Mutating a minibinder against the UPF0102 protein CSA76_04170

The target, UPF0102 protein CSA76_04170 from Spirochaetota, possibly one domain of it: MELSSAEKGRRGEERASGYLTQKGYRIIEKRFRSGPGEVDIIAKDGESIVFIEVKAWNAFGSEDLEHSVNLRKQRKIKQTASLFLLSHPEFNGCPVRFDLVFLSWRTGKLDHWENAF

The starting design, a 94-residue minibinder: MKKETKIQRVARKVLEKIAYSDDFFDKFFGDDDDEDDYDLDEIFKLIASTDGDLSYDEYMSILGAVFRIINSIAGIKDQKRKREKLKKLIEELQ

A model of the two together, with the target as the first chain:
Amino acid sequence: MELSSAEKGRRGEERASGYLTQKGYRIIEKRFRSGPGEVDIIAKDGESIVFIEVKAWNAFGSEDLEHSVNLRKQRKIKQTASLFLLSHPEFNGCPVRFDLVFLSWRTGKLDHWENAF
Amino acid sequence: MKKETKIQRVARKVLEKIAYSDDFFDKFFGDDDDEDDYDLDEIFKLIASTDGDLSYDEYMSILGAVFRIINSIAGIKDQKRKREKLKKLIEELQ
Repeated sequence: MELSSAEKGRRGEERASGYLTQKGYRIIEKRFRSGPGEVDIIAKDGESIVFIEVKAWNAFGSEDLEHSVNLRKQRKIKQTASLFLLSHPEFNGCPVRFDLVFLSWRTGKLDHWENAF
Repeated sequence: MKKETKIQRVARKVLEKIAYSDDFFDKFFGDDDDEDDYDLDEIFKLIASTDGDLSYDEYMSILGAVFRIINSIAGIKDQKRKREKLKKLIEELQ
């Protein structure tokens, strides 16, 4: 049977996490939930604390996508990041960054947009 | 005036559809005082309907260009001012 929406999301996050680790990021947390939202990956890139949203696609144009990154979700991610930082004062003063990672299941290509929002 | 790449041309056409069509502008930004409610998937679909002969890499470059411009104006609460800013940004692509 086809993968569920939740399973596709989990596999996309695992693939993105592997990419980020290979790129030299240190993964701090995955699927962090607090308040109204969720952040897919939280990582360190040098001095920066990076909050990453992962968007995975099956193909161009023809399938509904469950993991949209609209302005409402971006705002929720920023709110959730603020809550994370409040509970982790060891990161006070670190530069904060919000990234997007796109993954195509058909092509296997990964596109990483640093400072996306 | 200046040389326009394929990516710049398609991004401009997509942004023009948003800026100069009330239906698309309202779809992306709505009438709600407190919320912009555009969906990245809607940008993706609009790119596909604007040019059907794009490679994956071209698609992603156009999507990124459009996304960054839309995000840059998303915080403007006055919808008339937001629309005029978008039109100005489109002119800068040319």

The site on the target combined a hydrophobic surface, including Phe60, Leu65, Val69, Leu100, Phe102 and Trp113, with charged residues such as Lys55, Arg72, Arg75 and Lys109. The starting binder met it with an acidic loop, with Leu40, Asp41 and Phe44 of helix 3, and with one face of helix 4, from Tyr56 to Ala74. Every structure and outcome here was computed, and nothing was measured.

1. D37A+R68L ranked worse than the starting design. Binder Asp37 had formed a salt bridge with target Arg72, while binder Arg68, in helix 4, had only brushed Trp113 and Glu114. The variant could not be placed reliably on the target. Losing the salt bridge was a plausible cause, but the two mutations were not separated.

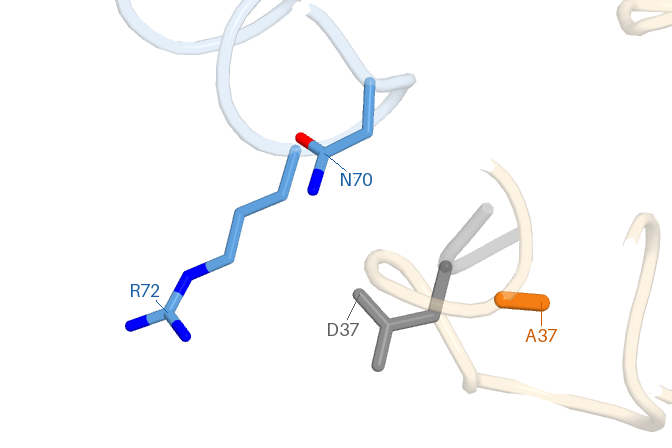
D37A beside target Asn70 and Arg72, with the old side chain in gray, the new one in orange and target residues in blue. In every panel, a dashed line is a polar contact in that particular model; only those that persist from model to model count as bonds in the text.

2. For L40F+Y59W, predicted binding was reduced. Binder Leu40 had rested against target Val69 and Phe102, and binder Tyr59 against Phe60. Both replacements were bulkier and may have crowded these contacts, although the modelled complex was too uncertain to show it.

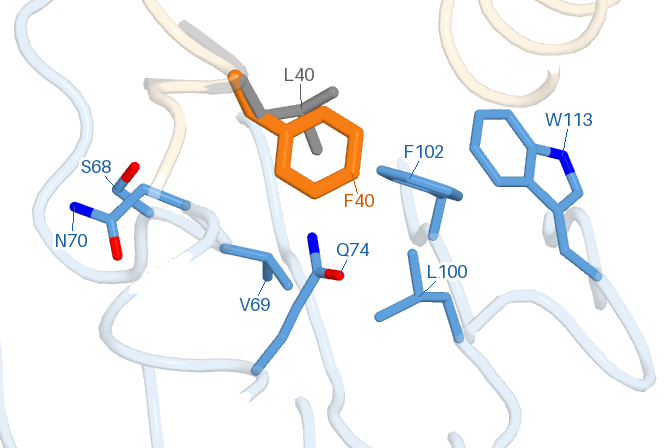
L40F, laid onto the earlier design's pose, with target residues including Val69, Phe102 and Trp113.

3. L40F+F44L+S55D+R68L was predicted to be deleterious. Besides enlarging binder Leu40, it removed the ring of Phe44, which had lain against target Phe60 and Gly61. Binder Ser55 and Arg68 had made only marginal contact. Reshaping both hydrophobic residues of helix 3 may have spoiled their fit, but no dependable binding mode emerged.

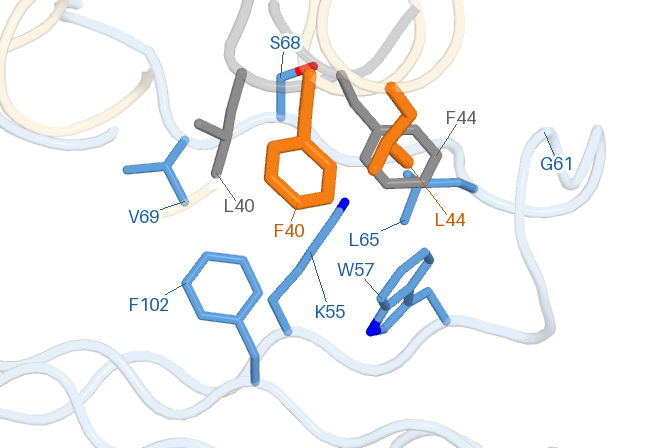
L40F+F44L with target residues including Gly61, Leu65, Val69 and Phe102.

4. With E35S+F67A, the modelled interaction got weaker. Binder Glu35 had paired with target Arg75, and binder Phe67 had covered Leu100, Trp113 and Ala116. Serine has no charge and alanine cannot fill the space of a ring, so either loss could have mattered. The variant's position on the target was unresolved.

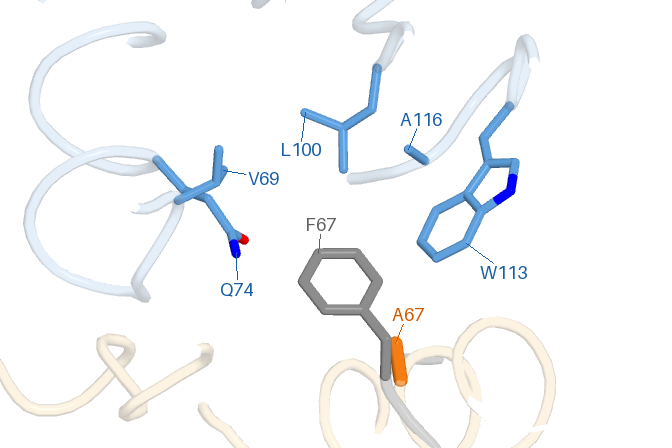
F67A, laid onto the earlier design's pose, with target residues including Leu100, Trp113 and Ala116.

5. The predicted effect of E35K+D36S+Y56Q+A74E was negative. Binder Tyr56 had contacted target Phe60, Ser104 and Lys109 and hydrogen-bonded to Asp111, a double role that glutamine would struggle to fill. The set also reversed the charge facing target Arg75, neutralized the peripheral binder Asp36, and put an acid where binder Ala74 had met target Leu71. Without a trustworthy complex, these possible costs could not be told apart.

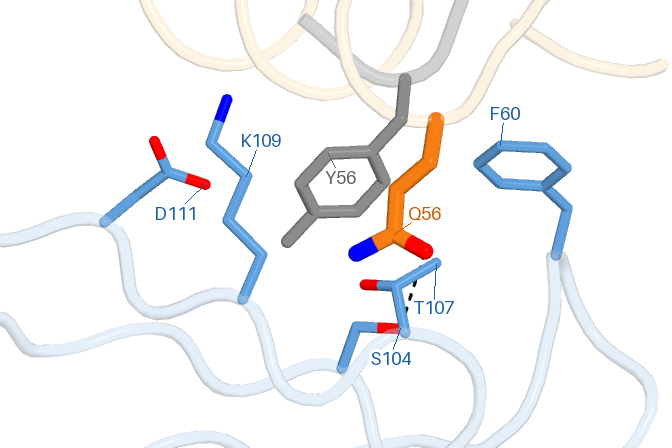
Y56Q with target residues including Phe60, Lys109 and Asp111.

6. L40Q+G64L ranked worse. Glutamine brought a polar amide to the binder position facing target Val69 and Phe102, while leucine added bulk where binder Gly64 had grazed Trp113. Either might have disturbed the hydrophobic contact, and the prediction settled on no clear arrangement.

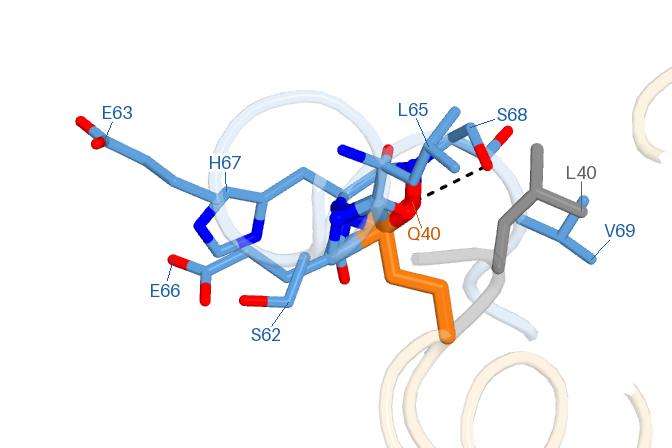
L40Q with target residues including Leu65, Ser68 and Val69.

7. Predicted binding was reduced by D39E+L40R. Binder Asp39 had hydrogen-bonded to target Ser68, and glutamate lengthened that side chain. Arginine at binder position 40 offered a charge to a nonpolar patch, probably a poor match, though the variant's placement was again uncertain. The starting design remained the current lead.

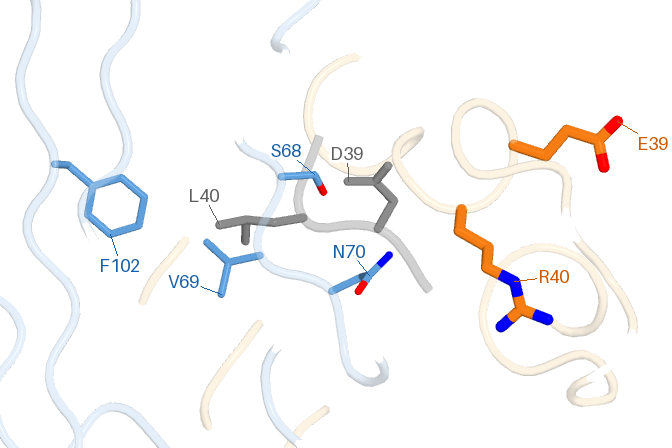
D39E+L40R, laid onto the earlier design's pose, with target Ser68, Val69, Asn70 and Phe102.

8. D41N+A48K improved predicted binding and became the current lead. In helix 3, binder Asp41 had formed a salt bridge with target Lys55 and touched Leu65. Asn41 instead lay against Asp64 and Leu65 and hydrogen-bonded to the Leu65 backbone. A neutral amide can donate hydrogen bonds and avoids repelling Asp64, which may explain the gain. Binder Lys48 made no lasting contact, but its contribution was not tested separately. Elsewhere, binder Tyr38, Phe44 and Tyr56 lost their contacts with target Leu71, Gly61 and Ser104, respectively.

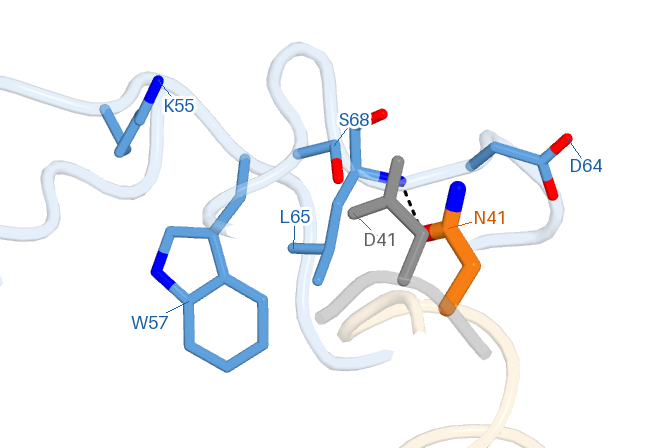
D41N with target residues including Lys55, Asp64 and Leu65.

9. E35R+L54Q was predicted to be neutral and was not kept. In the current lead, binder Glu35 no longer held a steady target contact, and neither did the arginine replacing it, so the earlier salt bridge appeared dispensable. Gln54 gave up the faint contact of binder Leu54 with target Phe60. Binder Arg68 gained a hydrogen bond to the backbone of target Asn115, without a net benefit.

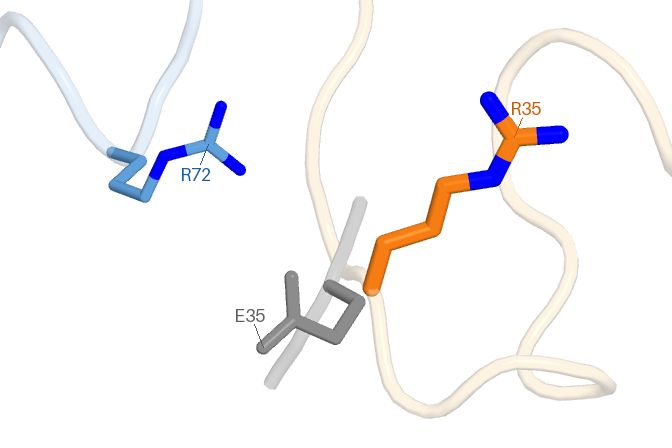
E35R with target Arg72.

10. D34E+D36A+L63G+L89F ranked better and was carried forward. Binder Leu63, in helix 4, had leaned on target Trp57 and Trp113, whereas Gly63 only skimmed Trp113. Binder Glu34 and Phe89 made no steady contact, and Ala36 stayed at the fringe of target Leu71. Meanwhile, binder Tyr38, Asp39 and Leu40 gained contacts with target Leu71, Asn70 and Trp113, respectively, while binder Asp37, Asn71 and Ala74 lost ones with Asn70, Gln74 and Leu71. Removing the leucine may have let the binder settle differently around Trp113, but no single mutation could be credited.

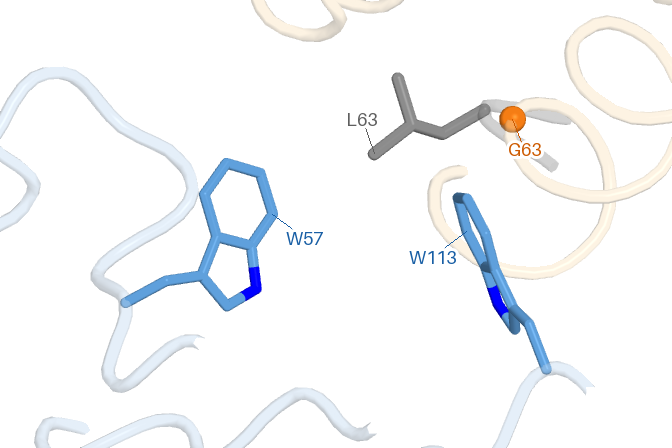
L63G with target Trp57 and Trp113.

11. The modelled interaction got much weaker with M60V+G63Y. Binder Met60 had reached across target Phe102, Asp111 and Trp113. Valine is shorter and branches near the backbone, and tyrosine placed a large ring at the binder position next to Trp113. Lost reach and crowding were both possible, but no reliable complex was obtained.

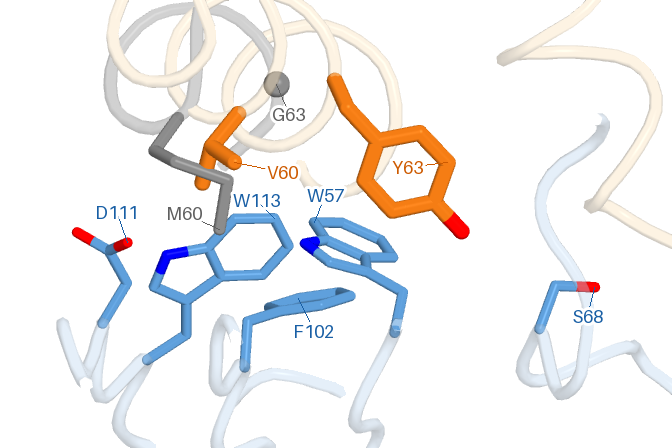
M60V+G63Y with target residues including Trp57, Phe102, Asp111 and Trp113.

12. F25W+M60I was predicted to be deleterious. Binder Ile60 kept the contacts with target Asp111 and Trp113 and added Trp57, but no longer reached Phe102. Binder position 25, in helix 2, had no steady target contact before or after. New interactions of binder Asp37 with target Asn70 and Arg72 did not compensate. Together with round 11, this suggested that methionine's long, flexible chain suited the position better than a branched one.

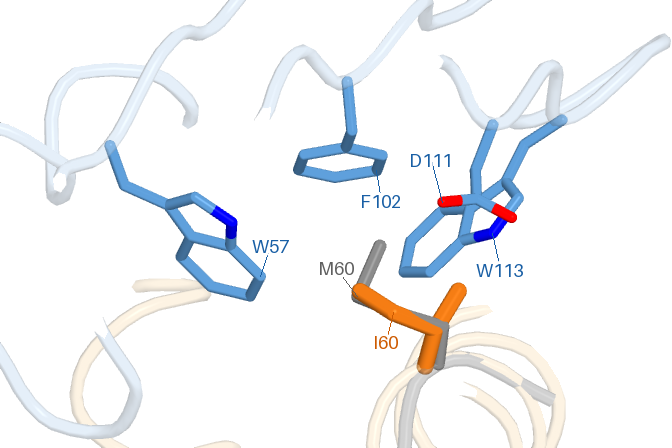
M60I with target Trp57, Phe102, Asp111 and Trp113.

13. For D26K+D33E+Y59L+A74L, the predicted effect was positive, and the variant became the current lead. Binder Leu74 reached target Leu71, which Ala74 had ceased to touch. Binder Leu59 lacked the contact that Tyr59 had made with target Phe60, and binder positions 26 and 33 remained without steady partners. The new leucine pairing was the most visible candidate for the gain, though it was not isolated.

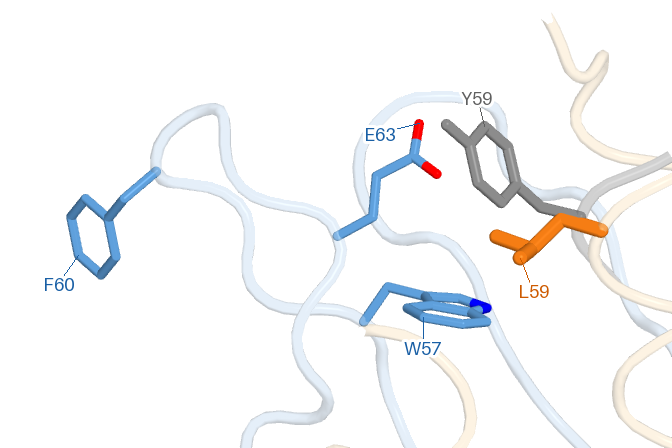
Y59L with target Trp57, Phe60 and Glu63.

14. N41P+G63P sharply reduced predicted binding. Binder Asn41 had hydrogen-bonded to the backbone of target Leu65 and, through its own backbone, to Ser68. Pro41 touched Ser62, Leu65 and Glu66 but made neither bond, and neighboring binder Leu40 lost its backbone hydrogen bonds to target Ser68 and Val69. Binder Pro63 pressed against target Trp113. Proline has no backbone NH and tends to distort helices, which probably outweighed the added contacts.

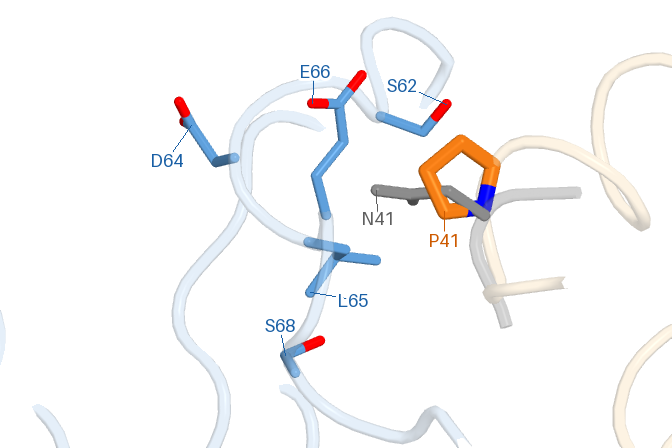
N41P with target residues including Ser62, Leu65, Glu66 and Ser68.

15. E84K+K87E was predicted to be beneficial and was kept. Both positions lay in binder helix 5, without steady target contact before or after the charge swap. Binder Lys48 gained a hydrogen bond to the backbone of target Gly61. Any effect was presumably indirect, as the contacts did not explain how it arose.

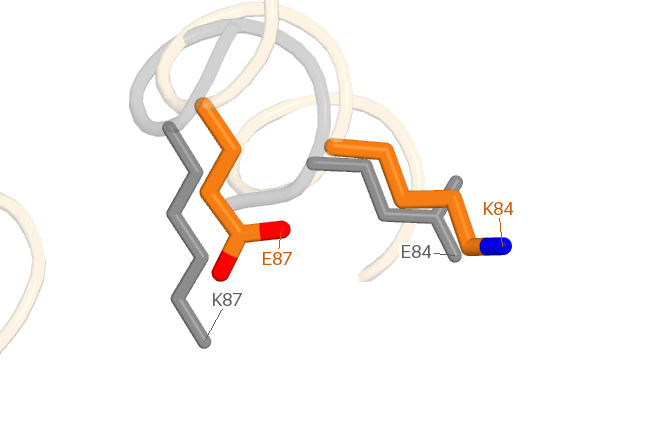
E84K+K87E, with no target residue close enough to be drawn.

16. Y38L+D57E ranked far worse and was discarded. Binder Leu38 still touched target Leu71, and binder Glu57 retained the salt bridge to Lys109 while escaping the close approach of Asp57 to target Asp111. The losses came elsewhere: the contact of binder Asp39 with target Ser68, and the hydrogen bonds of binder Leu40 and Lys48 to the backbones of Val69 and Gly61. The mutations may have shifted the binder, since their own contacts did not account for so large a drop.

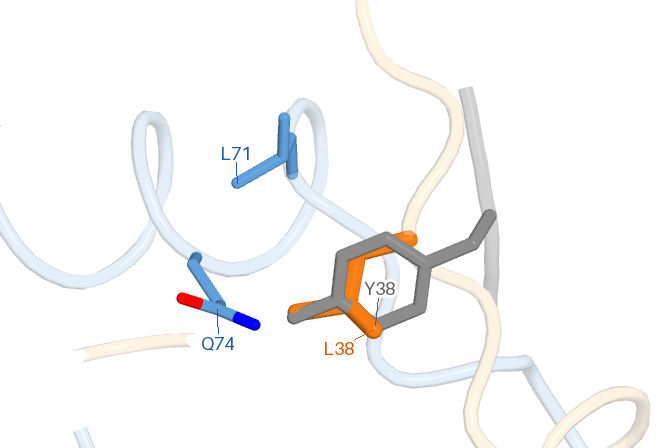
Y38L with target Leu71 and Gln74.

The best design came from round 15 and carried the mutations of rounds 8, 10, 13 and 15: MKKETKIQRVARKVLEKIAYSDDFFKKFFGDDEEEADYDLNEIFKLIKSTDGDLSYDELMSIGGAVFRIINSILGIKDQKRKRKKLEKFIEELQ

It ranked far better than the start, with a confidently predicted interface. In this model, binder Glu35 again paired with target Arg75, and binder Leu59 touched Phe60.

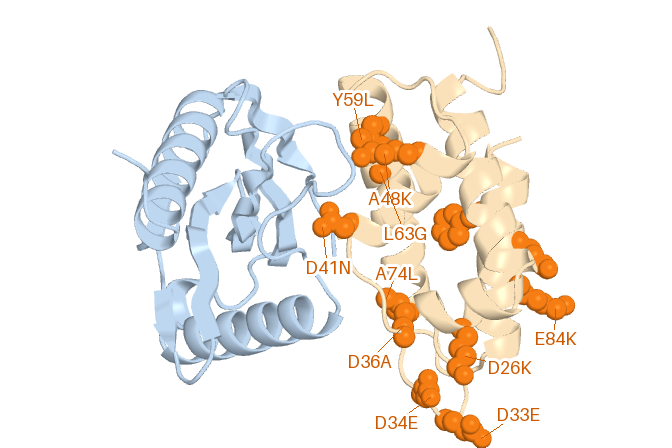
The final complex, with the target in pale blue, the binder in pale orange and side chains that differ from the start as orange spheres.

For this target, the predictions favored a hydrophobic core around its Trp113, built from binder Leu40, Phe44, Met60 and Phe67. That meant a medium aliphatic side chain at 40 against target Val69 and Phe102, a long flexible one at 60, and aromatic rings at 44 and 67. At the edges, they favored binder Tyr56 hydrogen-bonding to target Trp57 and Asp111, Asp57 pairing with Lys109, and Tyr38 and Leu74 against Leu71. They also favored hydrogen bonds to the target backbone, from binder Leu40, a neutral Asn41, Lys48, Arg68 and Asn71, with a minimal residue at 63.

The predictions argued against aromatic, polar or charged replacements at binder position 40, valine or isoleucine at 60, tyrosine at 63, and proline at 41 or 63. Because every round combined mutations, these remain inferences about individual positions.